# Nanobody design review: ribosomal protein eL27

The target is large ribosomal subunit protein eL27.

Target sequence: MGKFMKPGKVVMVLAGRYAGRKAVIVKNIDDGTADRPYSHALVAGIDRYPRKVTAPMGKKKIAKRSKIKAFVKVYNYNHLMPTRYSVDIPLDKTVVNKDVFRDPALKSKARREAKVKFEERYKTGKNKWFFQKLRF

Starting nanobody, numbered sequentially along the chain: QWQLVESGGGLVQAGGSLRLSCTASGFTLSKFYMGWYRQTAGNEREWVAFIDRDDDTVYADSVKGRFTISRDNAKNTVYLQMNSLKPEDTAVYYCAAIRFSRRGATIYWGQGTPVTVSS

Computed backbone of the complex, before any changes:
């Protein structure tokens, strides 16, 4: 297991608070680290999905419905289910990285970077599957 | 109640083939994301292949081109065709059925079928 979990791959979370959410691989760590001696990945994902927008809506309503709540988290590969989808959303790796979890302020900045970049991409209409909730 | 039962494992020489089957009872496979995982002693399970509800497939790089996942909804069964087997494919293979809901994700596991690939 490993090389298929590349940056940009869309995954679904299988465990924890964000189970059922879609996320994108930011950094894959196939061989583990000393503190996590197993394959794991940093992901950025969607906690609260944007709402549908329609042509008759005004600009203010569209802006409100297009907001996204993002999360960042590290997962064991066993808690991620890969999909066929990939996205090329440019997250700043100096902001979104594993070191952010040592400082709540850095984690908040990382989450905000993901939110901004996800919202920018959503407004382009690209990657529609990533921004849709799973249907049950 | 519900059950996933794997079969088709065994001993095979390197270069050989096996076909694993996973049959569900008590629920309908077509409504689930289905996967195959494998586990060697002392290690965590690793995913091998996945098939979604629309029959799109994803493979681990270590098996791509050699393994094929498929399903037969009429038989409520998912398959893993394993060709060009290597000694490093030796593991216990598990079937998984994955259901997503508003409250999260649920994984149903089979009991496993051992596969041994000898040199």

All structures and binding effects described here are computed predictions, not measurements.

## Y59V and F100Y

Binder Tyr59 in CDR2 grazes target Phe4, while Phe100 in CDR3 rests against target Met12, Leu14, Gly20, Met81, Leu134 and Phe136. Swapping both is likely a major setback. The candidate has no reliable pose. A hydroxyl may suit this nonpolar patch poorly, though Y59V could share the blame.

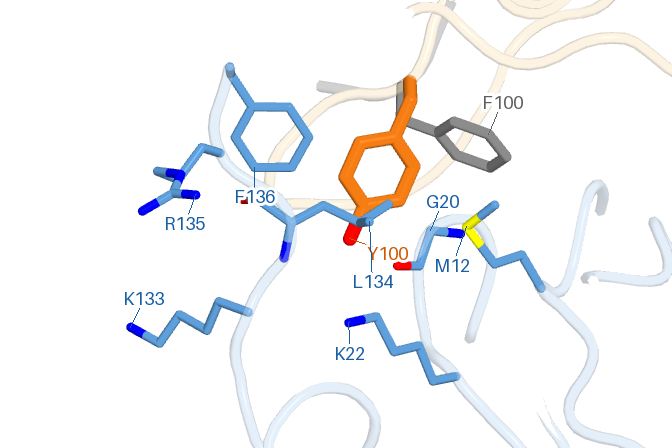
F100Y laid onto the earlier pose near target Met12, Gly20, Leu134 and Phe136, with the old side chain gray, the new one orange and the target blue. In every panel, a dashed line is a polar contact in that particular model; the text counts only contacts that most of the models share.

## F50L, R53Y and D56N

In the binder's CDR2, Phe50 touches target Met81, Arg53 hydrogen-bonds to the backbone of target Arg135, and Asp56 lies against target Arg84. Owing to these swaps, the complex is predicted to weaken sharply. No dependable pose emerges, so contacts cannot show which swap is responsible.

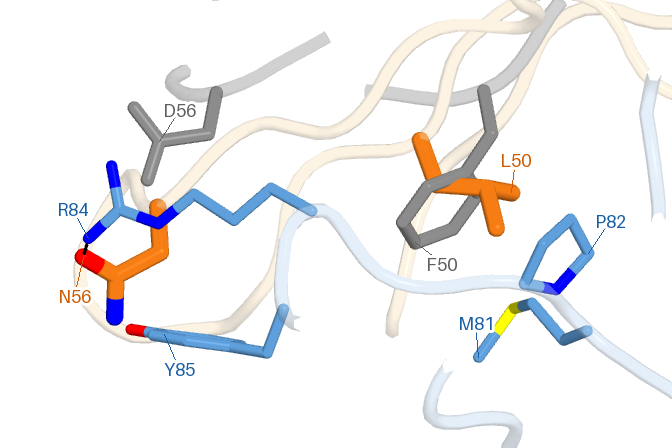
F50L and D56N beside target Met81, Pro82, Arg84 and Tyr85.

## L29I and S101L

Binder Leu29 has no lasting target contact, and Ser101 only brushes target Phe136. This candidate is predicted to bind about as well as the starting design, which stays in place. Neither new side chain engages the target steadily, probably explaining the tie, although binder Asp54 gains a salt bridge to target Arg135.

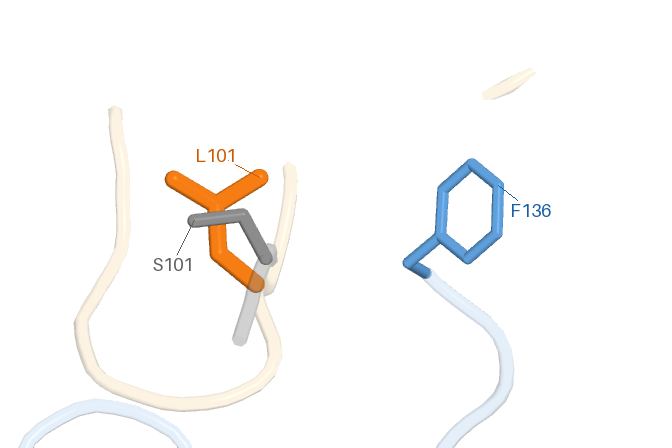
S101L beside target Phe136.

## F100Y and G104F

Binder Phe100 occupies the patch around target Met12, and binder Gly104 skims target Ala19 and Gly20. Predicted affinity after these swaps is greatly reduced. The binder cannot be placed with confidence. Suspicion again falls on the tyrosine, but replacing glycine with a bulky ring could also crowd the loop.

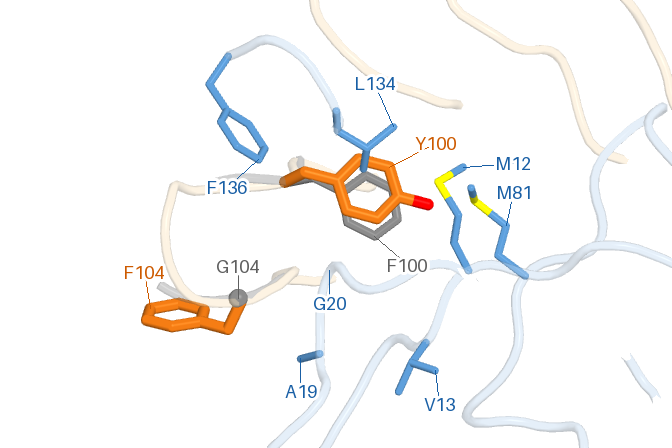
F100Y and G104F laid onto the earlier pose near target Met12, Ala19, Gly20 and Met81.

## V58M and F100W

Binder Val58 contacts target Phe4, Pro82, Thr83 and Arg84, while binder Phe100 covers the target's Met12 patch. The pair severely weakens modelled binding. No convincing pose remains. Both swaps add bulk, so overfilling either site is a plausible cause.

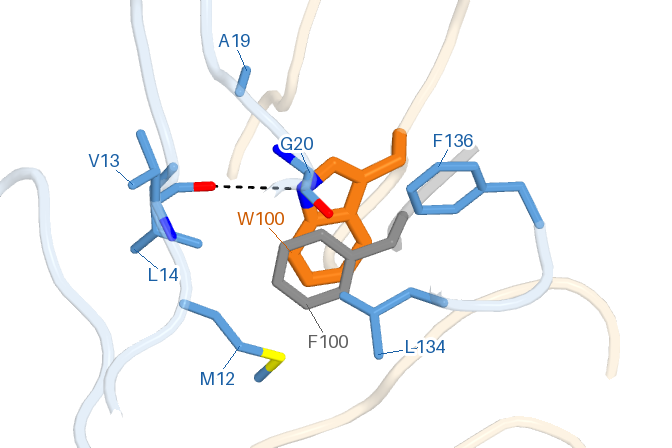
F100W among target Met12, Leu14, Gly20, Leu134 and Phe136.

## S30R and D56W

Binder Ser30 in CDR1 makes no steady contact, and Asp56 touches only target Arg84. The pair is likely an improvement, and it carries forward as the best design so far.

Binder Trp56 spreads across target Phe4, Pro82, Thr83 and Arg84, and binder Asp52 gains a salt bridge to that arginine. Some contacts lapse, including binder Arg53's hydrogen bond. Since Arg30 stays unengaged, the likelier contributor is the indole, which can cover both nonpolar rings and an arginine side chain.

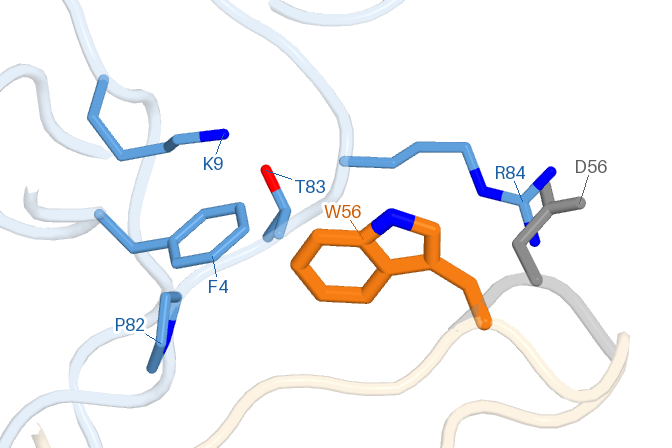
D56W against target Phe4, Pro82, Thr83 and Arg84.

## W56D, S101G and R102S

Binder Trp56 spans target Phe4 and Pro82 through Arg84, while binder Ser101 and Arg102 graze target Phe136. With these swaps, the complex is expected to weaken greatly.

Binder Asp56 forms a salt bridge to target Arg84, but Asp52 loses its own, and Ser102 has no stable contact. Charge pairing apparently cannot replace the ring's coverage, though the CDR3 swaps may add to the loss.

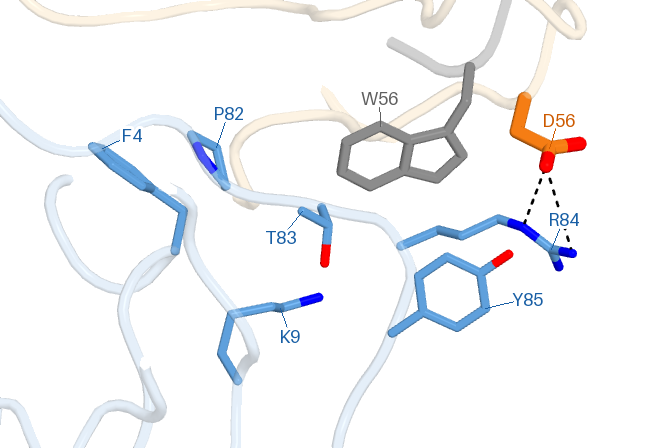
W56D near target Phe4, Pro82 and Arg84.

## W56E and V58L

Binder Trp56 and Val58 share target Phe4 and Pro82, with the tryptophan also reaching Thr83 and Arg84. This candidate is predicted to bind less avidly than the best design so far. Binder Glu56 keeps only target Arg84. Leu58 reaches all these target residues, yet that seems insufficient to replace the indole. Binder Arg45 also loses its backbone hydrogen bond to target Asn78.

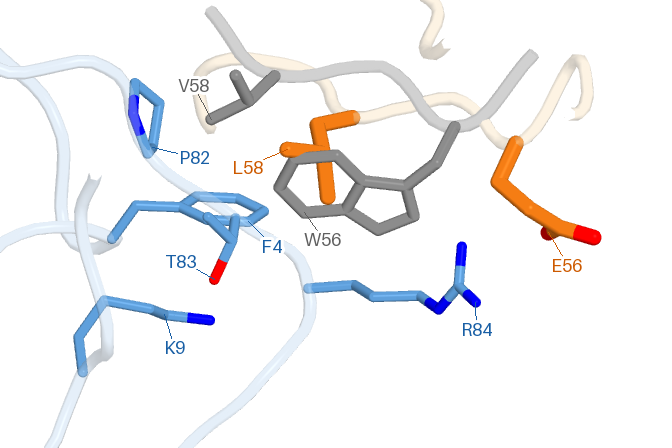
W56E and V58L beside target Phe4, Pro82, Thr83 and Arg84.

## W56D, S101G and R102Y

Binder Trp56 covers the surface around target Pro82, and binder Ser101 and Arg102 lightly touch target Phe136. Computed affinity after these swaps falls steeply. There is no trustworthy pose to inspect. Both serine and tyrosine at 102 fare badly in this combination, which suggests a cost from the shared swaps or from losing the arginine.

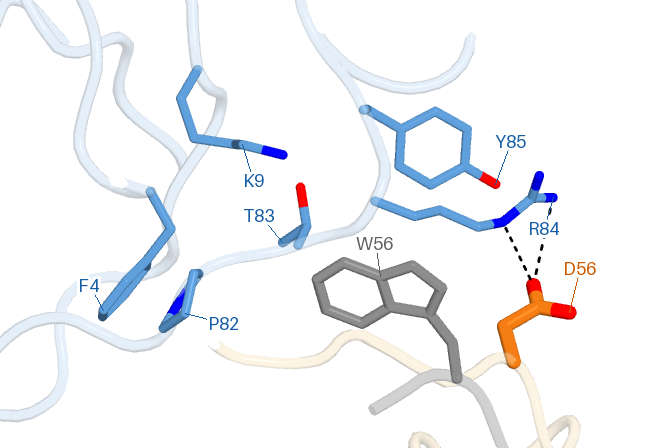
W56D with target Phe4, Pro82, Thr83 and Arg84.

## D54Y and W56Y

Binder Asp54 brushes target Arg84, while Trp56 lies over target Phe4 and Pro82 through Arg84. The two tyrosines weaken predicted binding. Binder Tyr54 remains marginal, and Tyr56 holds only target Arg84. Aromatic character alone seems inadequate at 56, where the reach of the fused rings may matter.

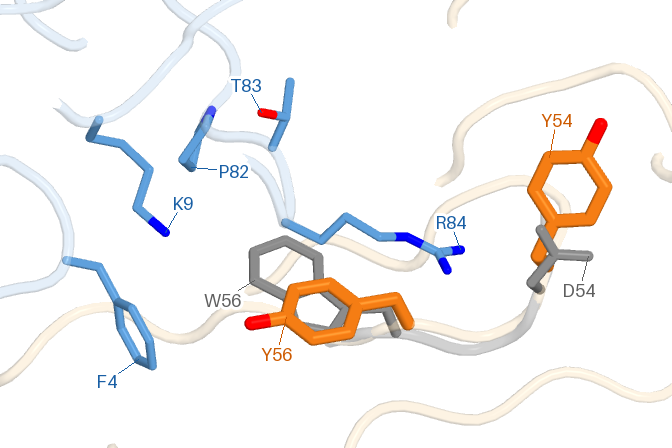
D54Y and W56Y near target Phe4, Pro82 and Arg84.

## W56D and S101L

Binder Trp56 sits on the target's Pro82 surface, and binder Ser101 just reaches target Phe136. This pair is likely a setback.

Binder Asp56 takes over Asp52's salt bridge to target Arg84, Leu101 stays peripheral, and Phe100 loses target Phe136. Because S101L appears in an earlier neutral candidate, removing the tryptophan is the probable cause.

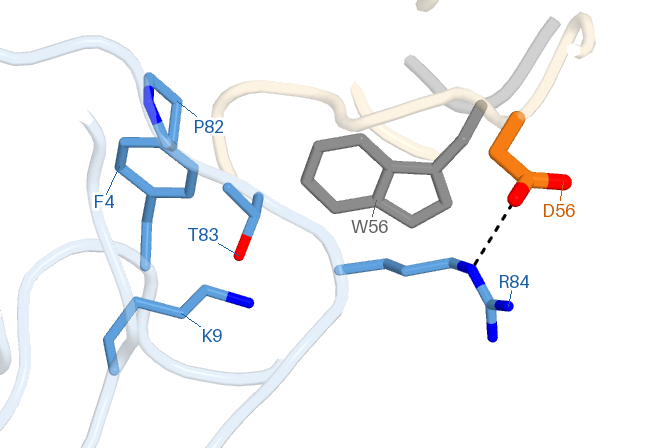
W56D beside target Phe4, Lys9, Pro82 and Arg84.

## Y33N and A105V

Binder Tyr33 in CDR1 touches target Met81, and Ala105 in CDR3 touches target Leu14. Owing to these swaps, the modelled complex strengthens, and both join the best design so far.

Asn33 and Val105 keep the same partners, so the contacts do not explain the gain. Valine may fit more snugly against the leucine, but neither swap is tested alone.

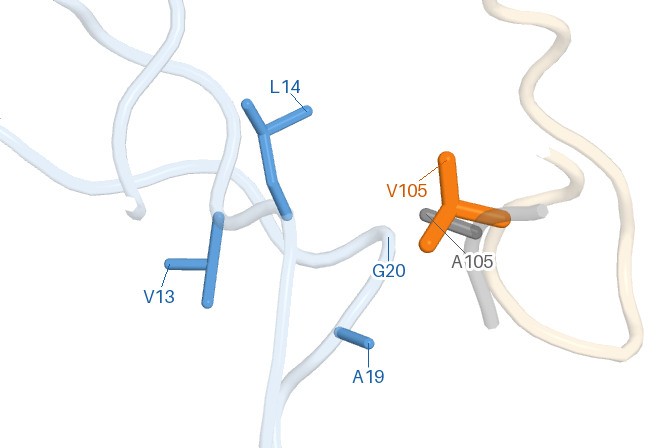
A105V beside target Val13, Leu14, Ala19 and Gly20.

## V58T, Y59K and F100L

Binder Val58 contacts target Phe4 and Pro82, Tyr59 grazes target Phe4, and Phe100 now rests on target Met12, Leu14, Gly20 and Met81. The candidate is expected to bind less avidly than the best design so far.

Binder Thr58 and Lys59 retain the old contacts, while Leu100 trades target Leu14 and Met81 for Leu134 and Phe136. Either that shift or the added polarity near target Phe4 could account for the decline.

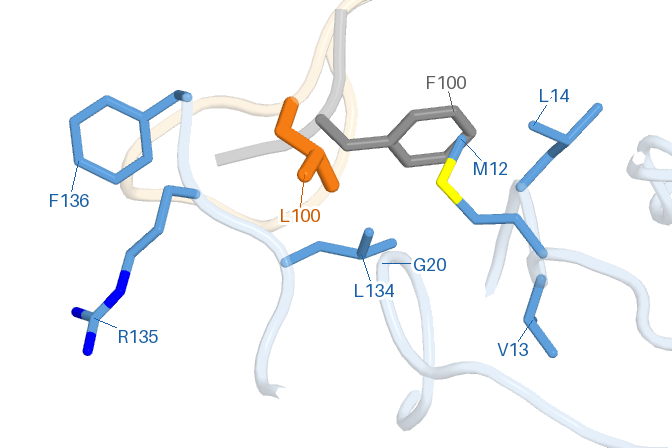
F100L among target Met12, Leu14, Gly20, Leu134 and Phe136.

## F50P, V58I and F100L

Binder Phe50 touches target Met81 and Pro82, Val58 touches target Phe4 and Pro82, and Phe100 sits in the target's Met12 patch. Predicted affinity after these swaps is essentially unchanged, and they are not kept.

Binder Pro50 meets target Phe4 and Pro82, Ile58 keeps target Phe4, and Leu100 shifts as before. Binder Trp47 and Ile98 pick up target Met81 and Leu14, respectively. Leucine at 100 thus seems tolerable, perhaps because other residues cover what it leaves.

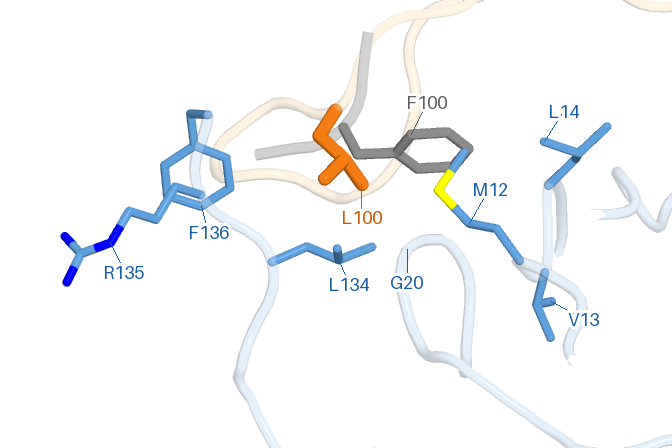
F100L near target Met12, Gly20, Leu134 and Phe136.

## T28A, N33P and V58P

Binder Thr28 has no steady contact, Asn33 touches target Met81, and Val58 touches target Phe4 and Pro82. Together the swaps improve predicted binding and pass into the best design so far.

Ala28 stays unengaged, and both prolines keep their predecessors' partners. Packing is gained between binder Trp47, Trp56 and Lys64 and target Met5, Phe4 and Met1, respectively. The prolines may stiffen the binder in a shape suited to the target's N-terminus, though individual contributions are unresolved.

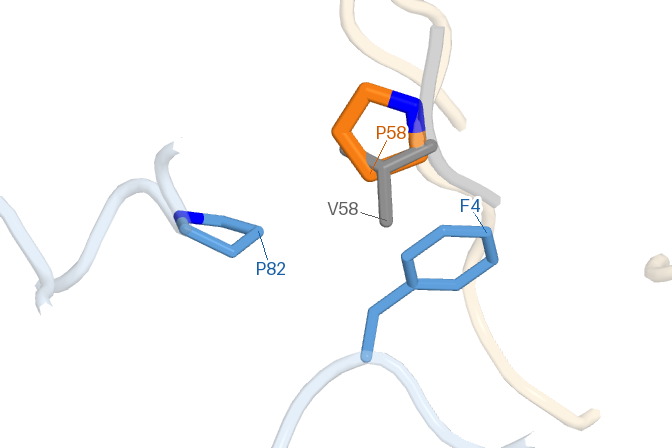
V58P against target Phe4 and Pro82.

## D52Y and F100Y

Binder Asp52 forms the salt bridge to target Arg84, and Phe100 contacts target Met12, Leu14, Gly20, Met81, Leu134 and Phe136. This pair is likely a large setback.

Binder Tyr52 touches target Met81 and hydrogen-bonds to the backbone of target Pro82, but the salt bridge is gone. Binder Tyr100 loses target Leu14 and Gly20, and binder Lys64 loses its hydrogen bonds to the target's N-terminus. Both the missing charge and the hydroxyl at 100 may contribute.

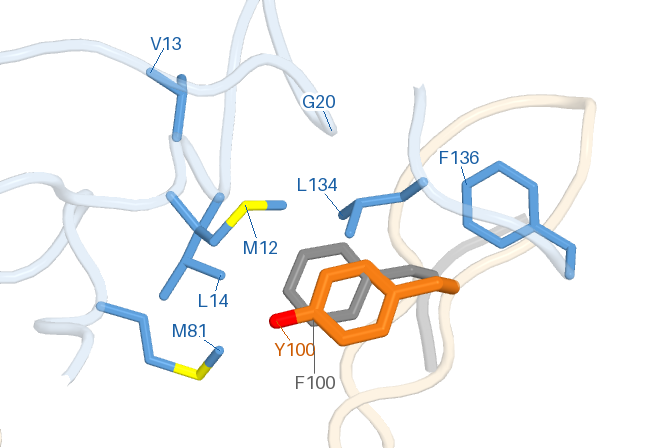
F100Y among target Met12, Leu14, Gly20 and Met81.

## W56Q, Y59N and R102L

Binder Trp56 covers target Phe4 and Pro82 through Arg84, Tyr59 now leans on target Phe4, and Arg102 lies against target Phe136. Owing to these swaps, the complex is predicted to weaken greatly.

Binder Gln56 keeps only target Arg84, Asn59 scarcely reaches target Phe4, and Leu102 moves to target Leu134. Binder Asp52's salt bridge also disappears. Stripping two aromatic rings from around target Phe4 is a plausible main cause.

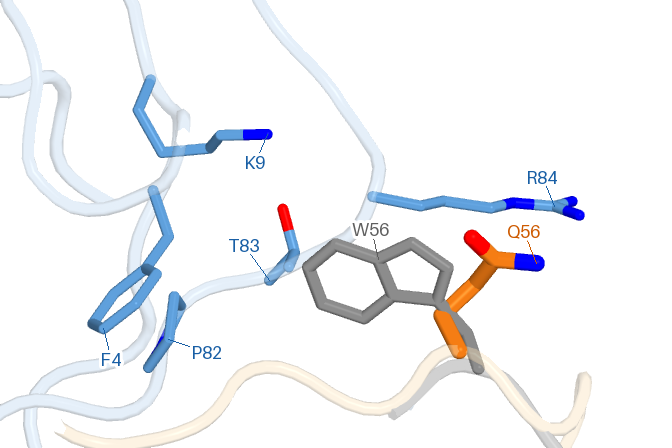
W56Q near target Phe4, Pro82, Thr83 and Arg84.

## T28A, S30R, Y33P, D56W, V58P and A105V together

The best design overall carries these swaps. It has a confidently modelled interface and is predicted to bind far better than the starting nanobody.

Final sequence: QWQLVESGGGLVQAGGSLRLSCTASGFALRKFPMGWYRQTAGNEREWVAFIDRDDWTPYADSVKGRFTISRDNAKNTVYLQMNSLKPEDTAVYYCAAIRFSRRGVTIYWGQGTPVTVSS

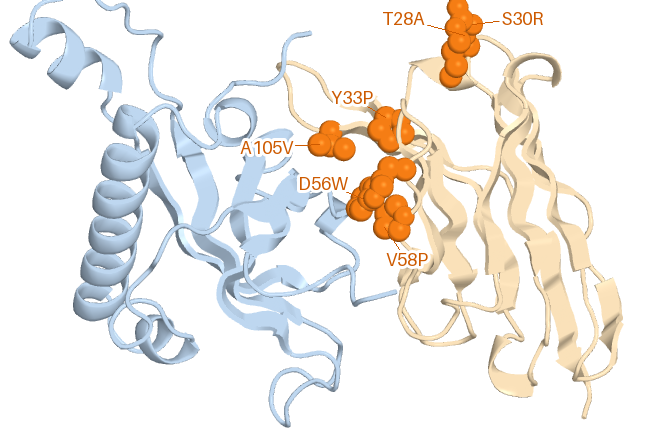
The whole final complex, with the target pale blue, the binder pale orange and side chains that differ from the start as orange spheres.

## What eL27 wants from a binder

The predictions favor covering two largely nonpolar surfaces. At target Phe4 and Pro82 through Arg84, they prefer tryptophan at binder position 56, supported by Pro58 and Tyr59, with Asp52 pairing with the arginine. Every candidate replacing Trp56 with aspartate, glutamate, glutamine or tyrosine fares worse.

Around target Met12, Leu14, Gly20 and Met81, they favor phenylalanine at binder position 100, with compact side chains such as Val105 and Pro33 at the edges. Leucine at 100 is tolerated in one combination, whereas tyrosine and tryptophan appear only in large predicted losses and are best avoided.

The binder's framework completes the modelled interface, with Arg45 and Trp47 making backbone hydrogen bonds to target Asn78 and Lys64 reaching the target's N-terminus. Every candidate combines swaps, so these preferences are inferences, best supported at binder positions 56 and 100.